# Side-chain changes in an antibody Fv against a bacterial ferredoxin

The target is a ferredoxin from Pseudomonadota: MAYVVTDACIRCRYGECIEVCPQDAFREGPNFVVIDPHACANCALCEMVCPVQAIFPEQGLGDALRPFVALNASLARSWPRAVFRGPLPDADEWASKESKLAQLDAGTPEVRP

The starting binder is an antibody Fv: VH: QVQLQESGPGLVKPSETLSLTCTVSGFSVPGQVIHWVRQAPGKGLEWLGVIVGEELTQYNTPFTSRLTISVDTSKNQFSLKLSSVTAADTAVYYCARLPNSGGPHWGQGTLVTVSS VL: EIVLTQSPDFQSVTPKEKVTITCRASQSVSTDLHWYQQKPDQSPKLLIKHASTLVSGIPSRFSGSGSGTDFTLTINSLEAEDAATYYCQQTSDSEITFGQGTKLEIK

This is the structural model for those sequences.
Amino acid sequence: MAYVVTDACIRCRYGECIEVCPQDAFREGPNFVVIDPHACANCALCEMVCPVQAIFPEQGLGDALRPFVALNASLARSWPRAVFRGPLPDADEWASKESKLAQLDAGTPEVRP
Amino acid sequence: QVQLQESGPGLVKPSETLSLTCTVSGFSVPGQVIHWVRQAPGKGLEWLGVIVGEELTQYNTPFTSRLTISVDTSKNQFSLKLSSVTAADTAVYYCARLPNSGGPHWGQGTLVTVSS
Amino acid sequence: EIVLTQSPDFQSVTPKEKVTITCRASQSVSTDLHWYQQKPDQSPKLLIKHASTLVSGIPSRFSGSGSGTDFTLTINSLEAEDAATYYCQQTSDSEITFGQGTKLEIK
């Protein structure tokens, strides 16, 4: 079992979850983060700190959100380890928006020092 | 180089199901974001929906009861099915990646005509 | 739904003139507005992304401006090849919408 990041994180990426993860389980895309299920220790710290409540244990997902389990696993194989960078520039604008799938950028993030 | 190609040009009878494929090359399918857009002859562009990864979909509200977007990752193919079609569904159908999600990349489009 | 209203619907224009097309959104789209050119029997071609960013390979006579609800596409010195239909697109909402289009013809 692992924790899973859902679409509420898209275009926000506040990053509090990255800082608190004791297993460094987060992987980073251009406007989203995912959890590597093989690294997750199921400690729930990321869920507790997420400003947009995007993170759930796998067993706590409803049917509509369950497909994010496979999406997290897939993107975690492609995306680099997450590094805390602070929120995206317009994160606060997007924090209250729902149904953000159309906004996902599945590419590889630009690496910055 | 990313390429998208729609297939399924032809005639569909009213009340039947329109079925299209979009074949993708030049990138891996897992985690891809593909949109479908259509354009009736002489009319503007209409967004139909998006698929993210293998199962996550969002549909334009008027189409939620009739539209299914899916993917076959083993074939690098995305599919669109639109049920209960009428003449109003006659259009050129595009698959695309949009500016906000890794695009732009557009297919050439395929015309589907709904007629008896 | 965010409705995008373009103006004008149609314009007959003279080469070398400056052309302005507007797009008004029914609610704020911030800068998540993009402009496309479409010629007959072709797929749409992106000109401007995120309100004002010129896409690589697009001639510098094209420019975009605006934020919020009011946006403008400008062609500074129209060329014959610019005869086409132009669409604005917003990507600020869960459902993506396009303007109704503006057709430009050469006089």

Binder residues are marked heavy or light, and numbering runs sequentially along each chain, not by an antibody scheme. All structures and binding outcomes here are computed, not measured.

The site centers on target residues Lys97 to Leu104, which span loop and helix. In the starting complex, the heavy chain rests against target Leu101, Ala102 and Leu104 and a helical patch of target Pro67, Phe68 and Leu71. The light chain makes polar contacts with target Arg11, Lys97 and Gln103. Each mutant is made from, and compared with, the reference, meaning the best design so far.

## Heavy L56Y

With heavy L56Y in CDR-H2, computed binding drops sharply. Heavy Leu56 lies against target Pro67, Phe68, Leu71 and Leu101, a nonpolar surface suited to its branched side chain. Tyrosine may be too bulky here, but the mutant cannot be placed reliably, so its contacts are unknown. Leucine stays.

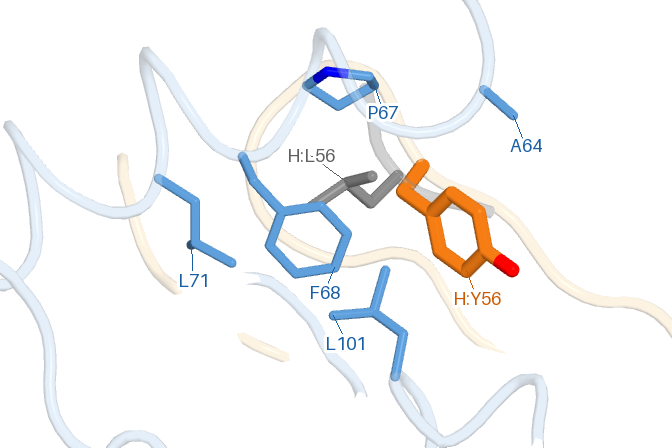
Heavy L56Y near target Pro67, Phe68, Leu71 and Leu101, with the old side chain gray, the new one orange and target residues blue. Dashes in these pictures mark polar contacts in a single prediction; a bond that most other predictions lack is treated as absent in the text.

## Heavy G102K and light S94F

The mutant carrying heavy G102K and light S94F scores below the reference. Heavy Gly102 in CDR-H3 only grazes target Asp105, whereas lysine reaches target Gly107 and Thr108. Nearby, heavy Ser101 gains hydrogen bonds to target Asp105, and heavy Asn100 loses its bond to the target Ala102 backbone. In CDR-L3, light Phe94 meets target Ser99 as serine does. Neither change can be blamed alone, and both are dropped.

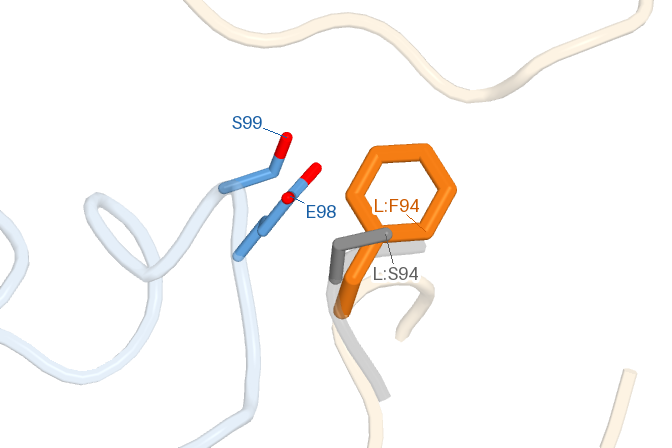
Light S94F beside target Glu98 and Ser99.

## Light S92I

Light S92I, in CDR-L3, gives a poorer predicted binder. The backbone hydrogen bond between light Ser92 and target Lys97 gives way to isoleucine packing against target Trp94. The nonpolar contact apparently does not repay the lost polar one, and serine remains.

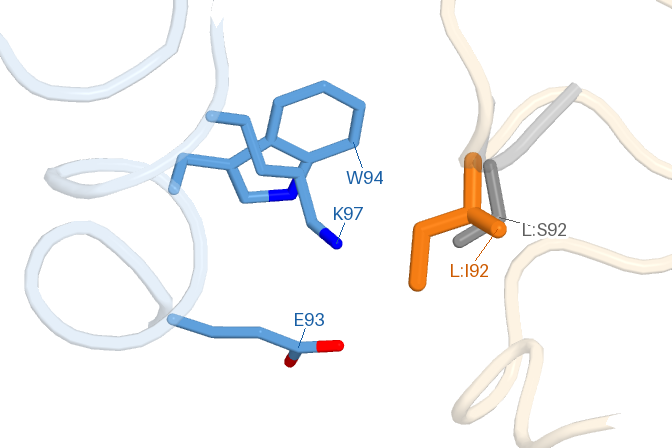
Light S92I with target Glu93, Trp94 and Lys97.

## Light D32L

By the model, light D32L makes the Fv less likely to bind. Light Asp32 in CDR-L1 forms a salt bridge with target Arg11. Leucine still touches the arginine but cannot balance its charge, which probably explains the loss. Aspartate is retained.

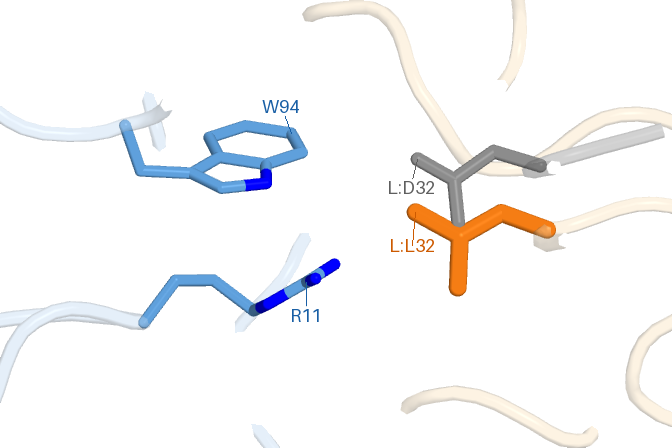
Light D32L next to target Arg11 and Trp94.

## Heavy P30T and light S30N

Together, heavy P30T and light S30N raise computed binding. Heavy position 30 in CDR-H1 only brushes target Ser74, whether it holds proline or threonine. In CDR-L1, light Ser30 scarcely reaches target Glu93, while the longer asparagine hydrogen-bonds to it. Heavy Gly102 also gains a backbone hydrogen bond to target Asp105. An amide donor facing a carboxylate is a plausible source of the gain, though the changes are not tested separately. Both enter the reference.

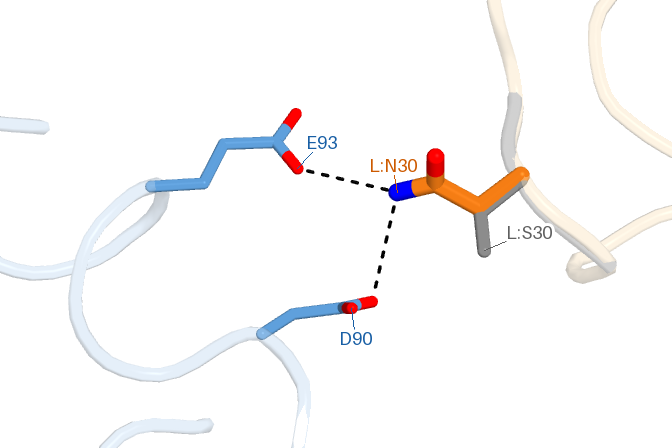
Light S30N near target Asp90 and Glu93, with the old binder laid onto the new pose.

## Heavy N100D and heavy S101L

Heavy N100D with heavy S101L leaves computed binding about the same. Heavy Asn100 hydrogen-bonds to the target Ala102 backbone; aspartate loses that bond and only skims target Asp105. Heavy position 101 makes marginal contact as either serine or leucine. A backbone hydrogen bond gained between light Ser92 and target Lys97 may offset the loss. The reference is unchanged.

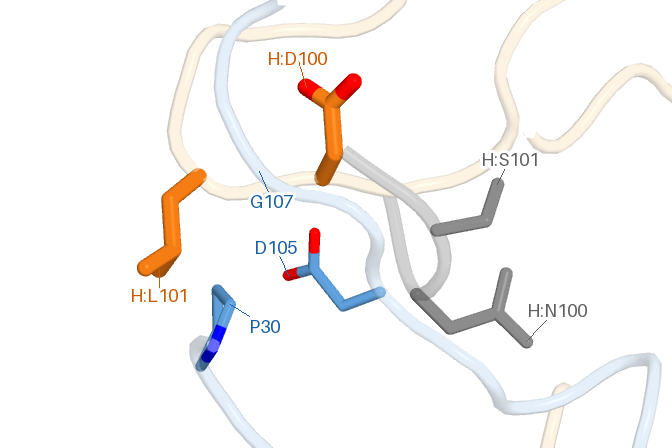
Heavy N100D and S101L near target Pro30, Asp105 and Gly107, with the old binder superposed on the new pose.

## Heavy N100E

The heavy N100E mutant is expected to be a stronger binder. In place of the asparagine's bond to target Ala102, glutamate forms a salt bridge with target Arg11, lies against target Gln103 and makes a backbone-to-backbone hydrogen bond with target Asp105. Glutamate is one methylene longer than aspartate, which makes no such bridge in the preceding mutant, so reach seems to matter along with charge. This becomes the reference.

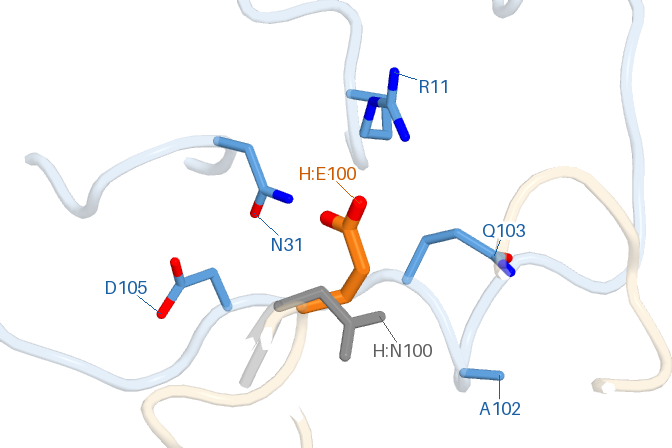
Heavy N100E among target Arg11, Ala102, Gln103 and Asp105.

## Heavy L56F and heavy S101M

Combining heavy L56F and heavy S101M gives a far poorer predicted binder. In the reference, heavy Leu56 fits against target Pro67, Phe68 and Leu101, while heavy Ser101 hardly meets the target. The mutant yields no dependable structure for comparison. Its resemblance to heavy L56Y suggests that an aromatic ring fits badly, although methionine may contribute. Neither change is kept.

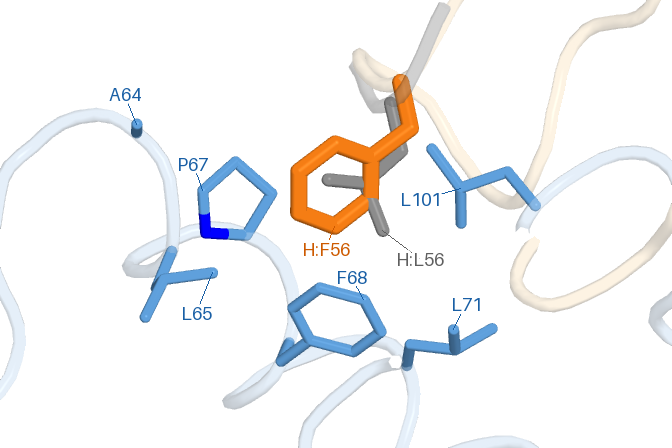
Heavy L56F near target Pro67, Phe68, Leu71 and Leu101.

## Heavy L56Y and light D93S

Paired with light D93S, heavy L56Y scores far below the reference. Light Ser93 preserves the aspartate's backbone hydrogen bond to target Gln103. Heavy Tyr56 still contacts target Phe68 and Leu101, but leaves target Pro67, meets target Leu65 and hydrogen-bonds to target Asp7.

The whole binder shifts: heavy Val33 moves from target Leu104 to Leu101, and heavy Glu55 comes off target Pro67. The new contacts probably reflect displacement by the ring, consistent with the result for heavy L56Y alone. The reference stands.

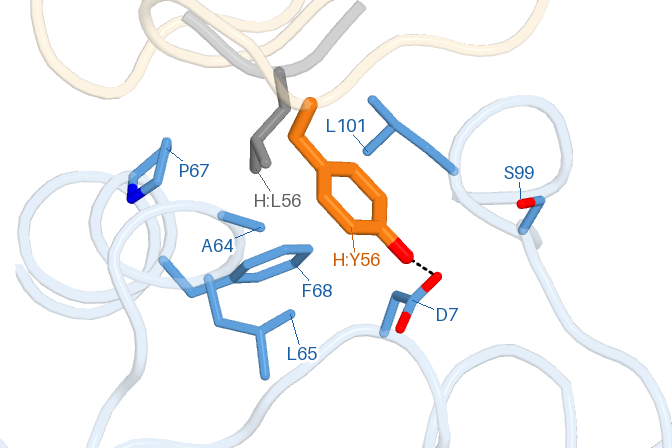
Heavy L56Y with target Asp7, Leu65, Pro67, Phe68 and Leu101.

## Light D32Y and light S94L

With light D32Y and light S94L, the model finds binding much less likely. Light Tyr32 hydrogen-bonds to target Arg11 and Asp90 and removes the aspartate's like-charge approach to the latter, but it gives up the salt bridge. Light Leu94 keeps the contact with target Ser99, while light Ile96 loses its packing against target Ala102. The missing bridge is a likely cause, as with light D32L, but the pair cannot be disentangled. Both are set aside.

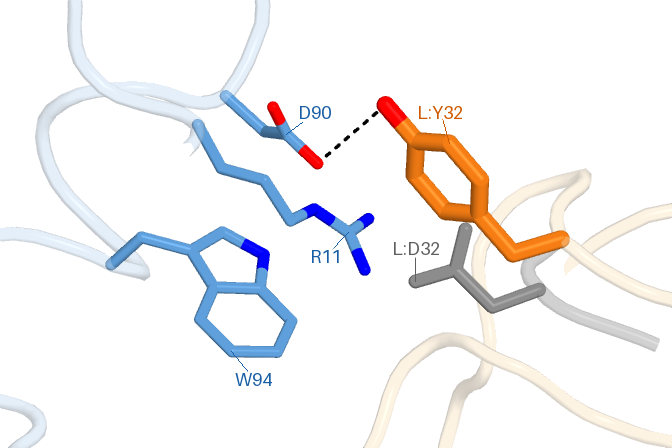
Light D32Y beside target Arg11, Asp90 and Trp94.

## Heavy E100R

Heavy E100R sends computed binding steeply down. Arginine still rests on target Gln103, but the salt bridge to target Arg11 becomes a close approach of positive charges, and the backbone bond to target Asp105 disappears. The reversal supports the inference that this position favors negative charge. Glutamate stays.

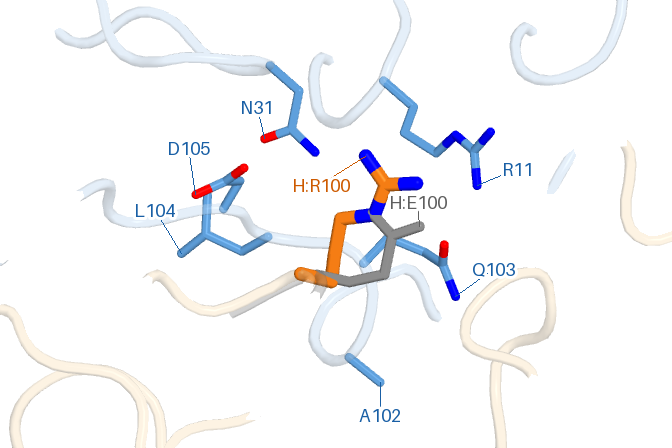
Heavy E100R near target Arg11, Gln103 and Asp105.

## Heavy V33I

The CDR-H1 mutant heavy V33I is expected to be a much weaker binder. Isoleucine keeps the valine's contact with target Leu104 and adds target Ala106. Elsewhere, heavy Gly31 loses a backbone hydrogen bond to target Ser74, while heavy Gln58 gains a bond to the target Ser99 backbone. These exchanges do not readily explain so large a loss. Valine is retained.

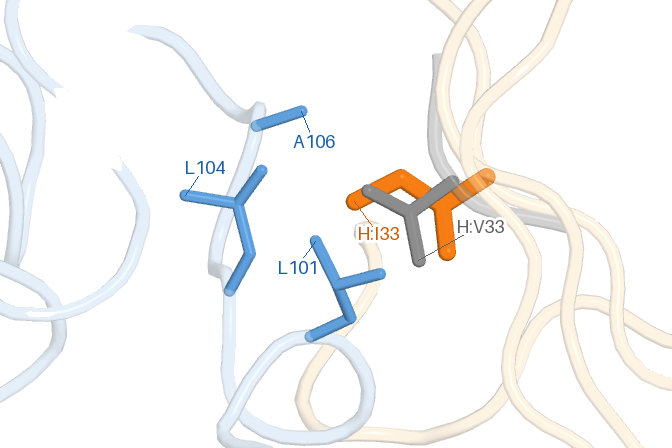
Heavy V33I with target Leu101, Leu104 and Ala106.

## Heavy G102E

Heavy G102E produces a better predicted binder. Glycine offers only a backbone hydrogen bond, to target Asp105, whereas the glutamate side chain reaches the backbone of target Thr108. Light Ser92 also gains a hydrogen bond to target Lys97, and heavy Gln58 loses one to the target Leu101 backbone. A carboxylate is a good acceptor for a backbone amide and may help hold this target loop. The change joins the reference.

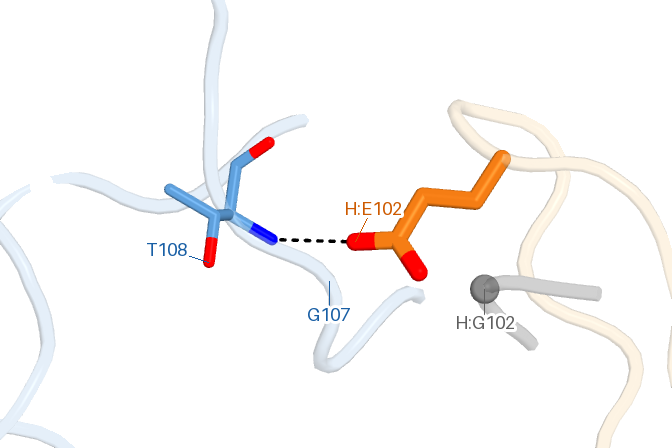
Heavy G102E near target Gly107 and Thr108, with the old binder overlaid on the new pose.

## Heavy E102L

Computed binding goes down with heavy E102L. Leucine sits against target Gly107 but cannot reproduce the glutamate's bond to target Thr108. Heavy Glu100 also loses its backbone bond to target Asp105, and heavy Val52 and Ser101 come away from target Leu104 and Pro30, respectively. The polar anchor may therefore support other contacts, and it is kept.

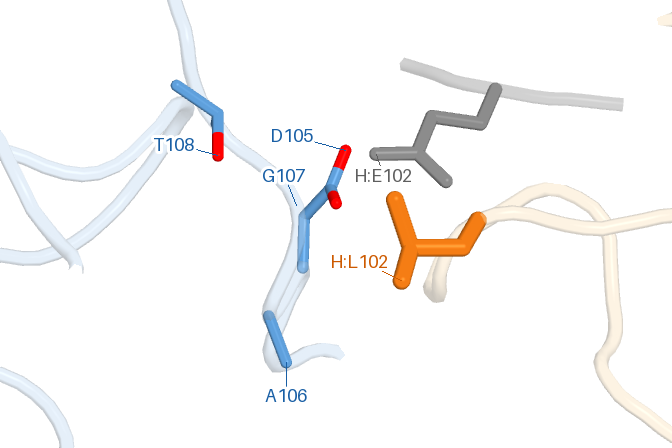
Heavy E102L alongside target Asp105, Ala106, Gly107 and Thr108.

## Heavy T30R

Heavy T30R scores about level with the reference. Arginine, like threonine, only brushes target Ser74, which suggests that this peripheral position tolerates quite different side chains. Threonine remains.

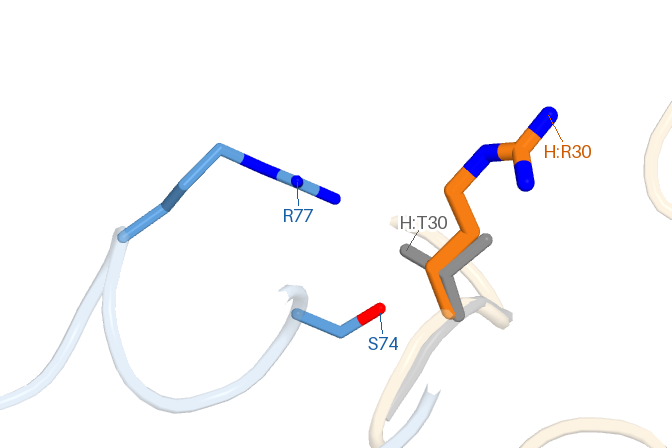
Heavy T30R near target Ser74 and Arg77.

## Heavy Q32M and light I96M

The mutant with heavy Q32M and light I96M is less likely to bind, by the model. Heavy Gln32 grazes target Ala106, and its replacement finds no consistent contact. Light Ile96 sits against target Ala102, which methionine hardly touches, although heavy Trp47 gains contact there. Light Ser92 also loses a hydrogen bond to target Lys97. A looser CDR-L3 fit may be responsible, but neither change is isolated. Neither is carried forward.

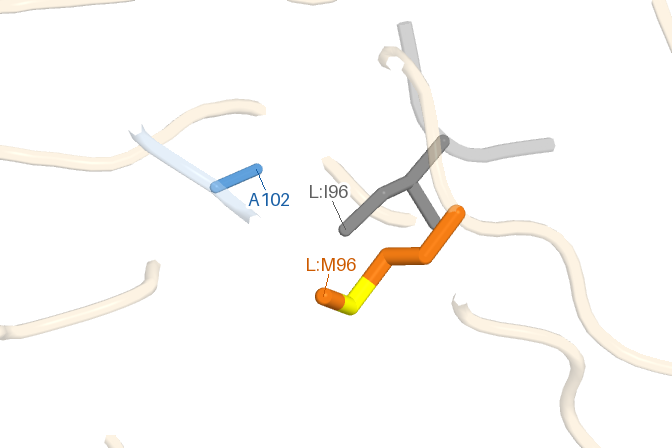
Light I96M beside target Ala102.

## The final design

The best design of the series carries heavy P30T, N100E and G102E with light S30N, and is a far better predicted binder than the start.

Its sequence is: VH: QVQLQESGPGLVKPSETLSLTCTVSGFSVTGQVIHWVRQAPGKGLEWLGVIVGEELTQYNTPFTSRLTISVDTSKNQFSLKLSSVTAADTAVYYCARLPESEGPHWGQGTLVTVSS VL: EIVLTQSPDFQSVTPKEKVTITCRASQSVNTDLHWYQQKPDQSPKLLIKHASTLVSGIPSRFSGSGSGTDFTLTINSLEAEDAATYYCQQTSDSEITFGQGTKLEIK

Its interface is modelled with confidence. Heavy Glu100 and Ser101 hydrogen-bond to target Asp105, and heavy Glu102 to the target Thr108 backbone. The salt bridge from heavy Glu100 to target Arg11 does not appear in this final model, so that particular contact is less certain.

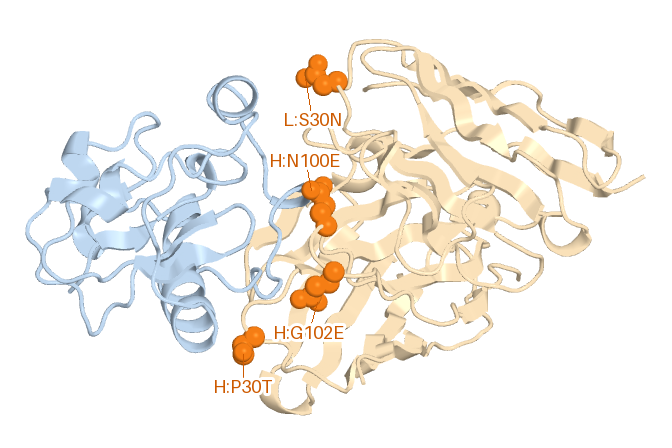
The final complex, with the target pale blue, the binder pale orange and side chains that differ from the start as orange spheres.

## What this target wants from a binder

The predictions favor compact aliphatic side chains against the target's nonpolar surface. Heavy Val33, Val50, Val52 and Leu56, with heavy His35 and light Ile96, cover target Pro67, Phe68, Leu71, Leu101, Ala102 and Leu104.

Around this core they favor polar and acidic groups: aspartate at light 32 for target Arg11, and the long reach of glutamate at heavy 100 and 102. Asparagine at light 30 suits target Glu93, though its evidence comes from a paired change. Light residues 91 to 93 supply backbone hydrogen bonds to target Lys97 and Gln103, with serine preferred to isoleucine at light 92.

The predictions argue against aromatic rings at heavy 56, isoleucine at heavy 33, positive charge at heavy 100, leucine at heavy 102 and loss of the charge at light 32. Large nonpolar residues at light 94 are also suspect, but are seen only alongside other changes.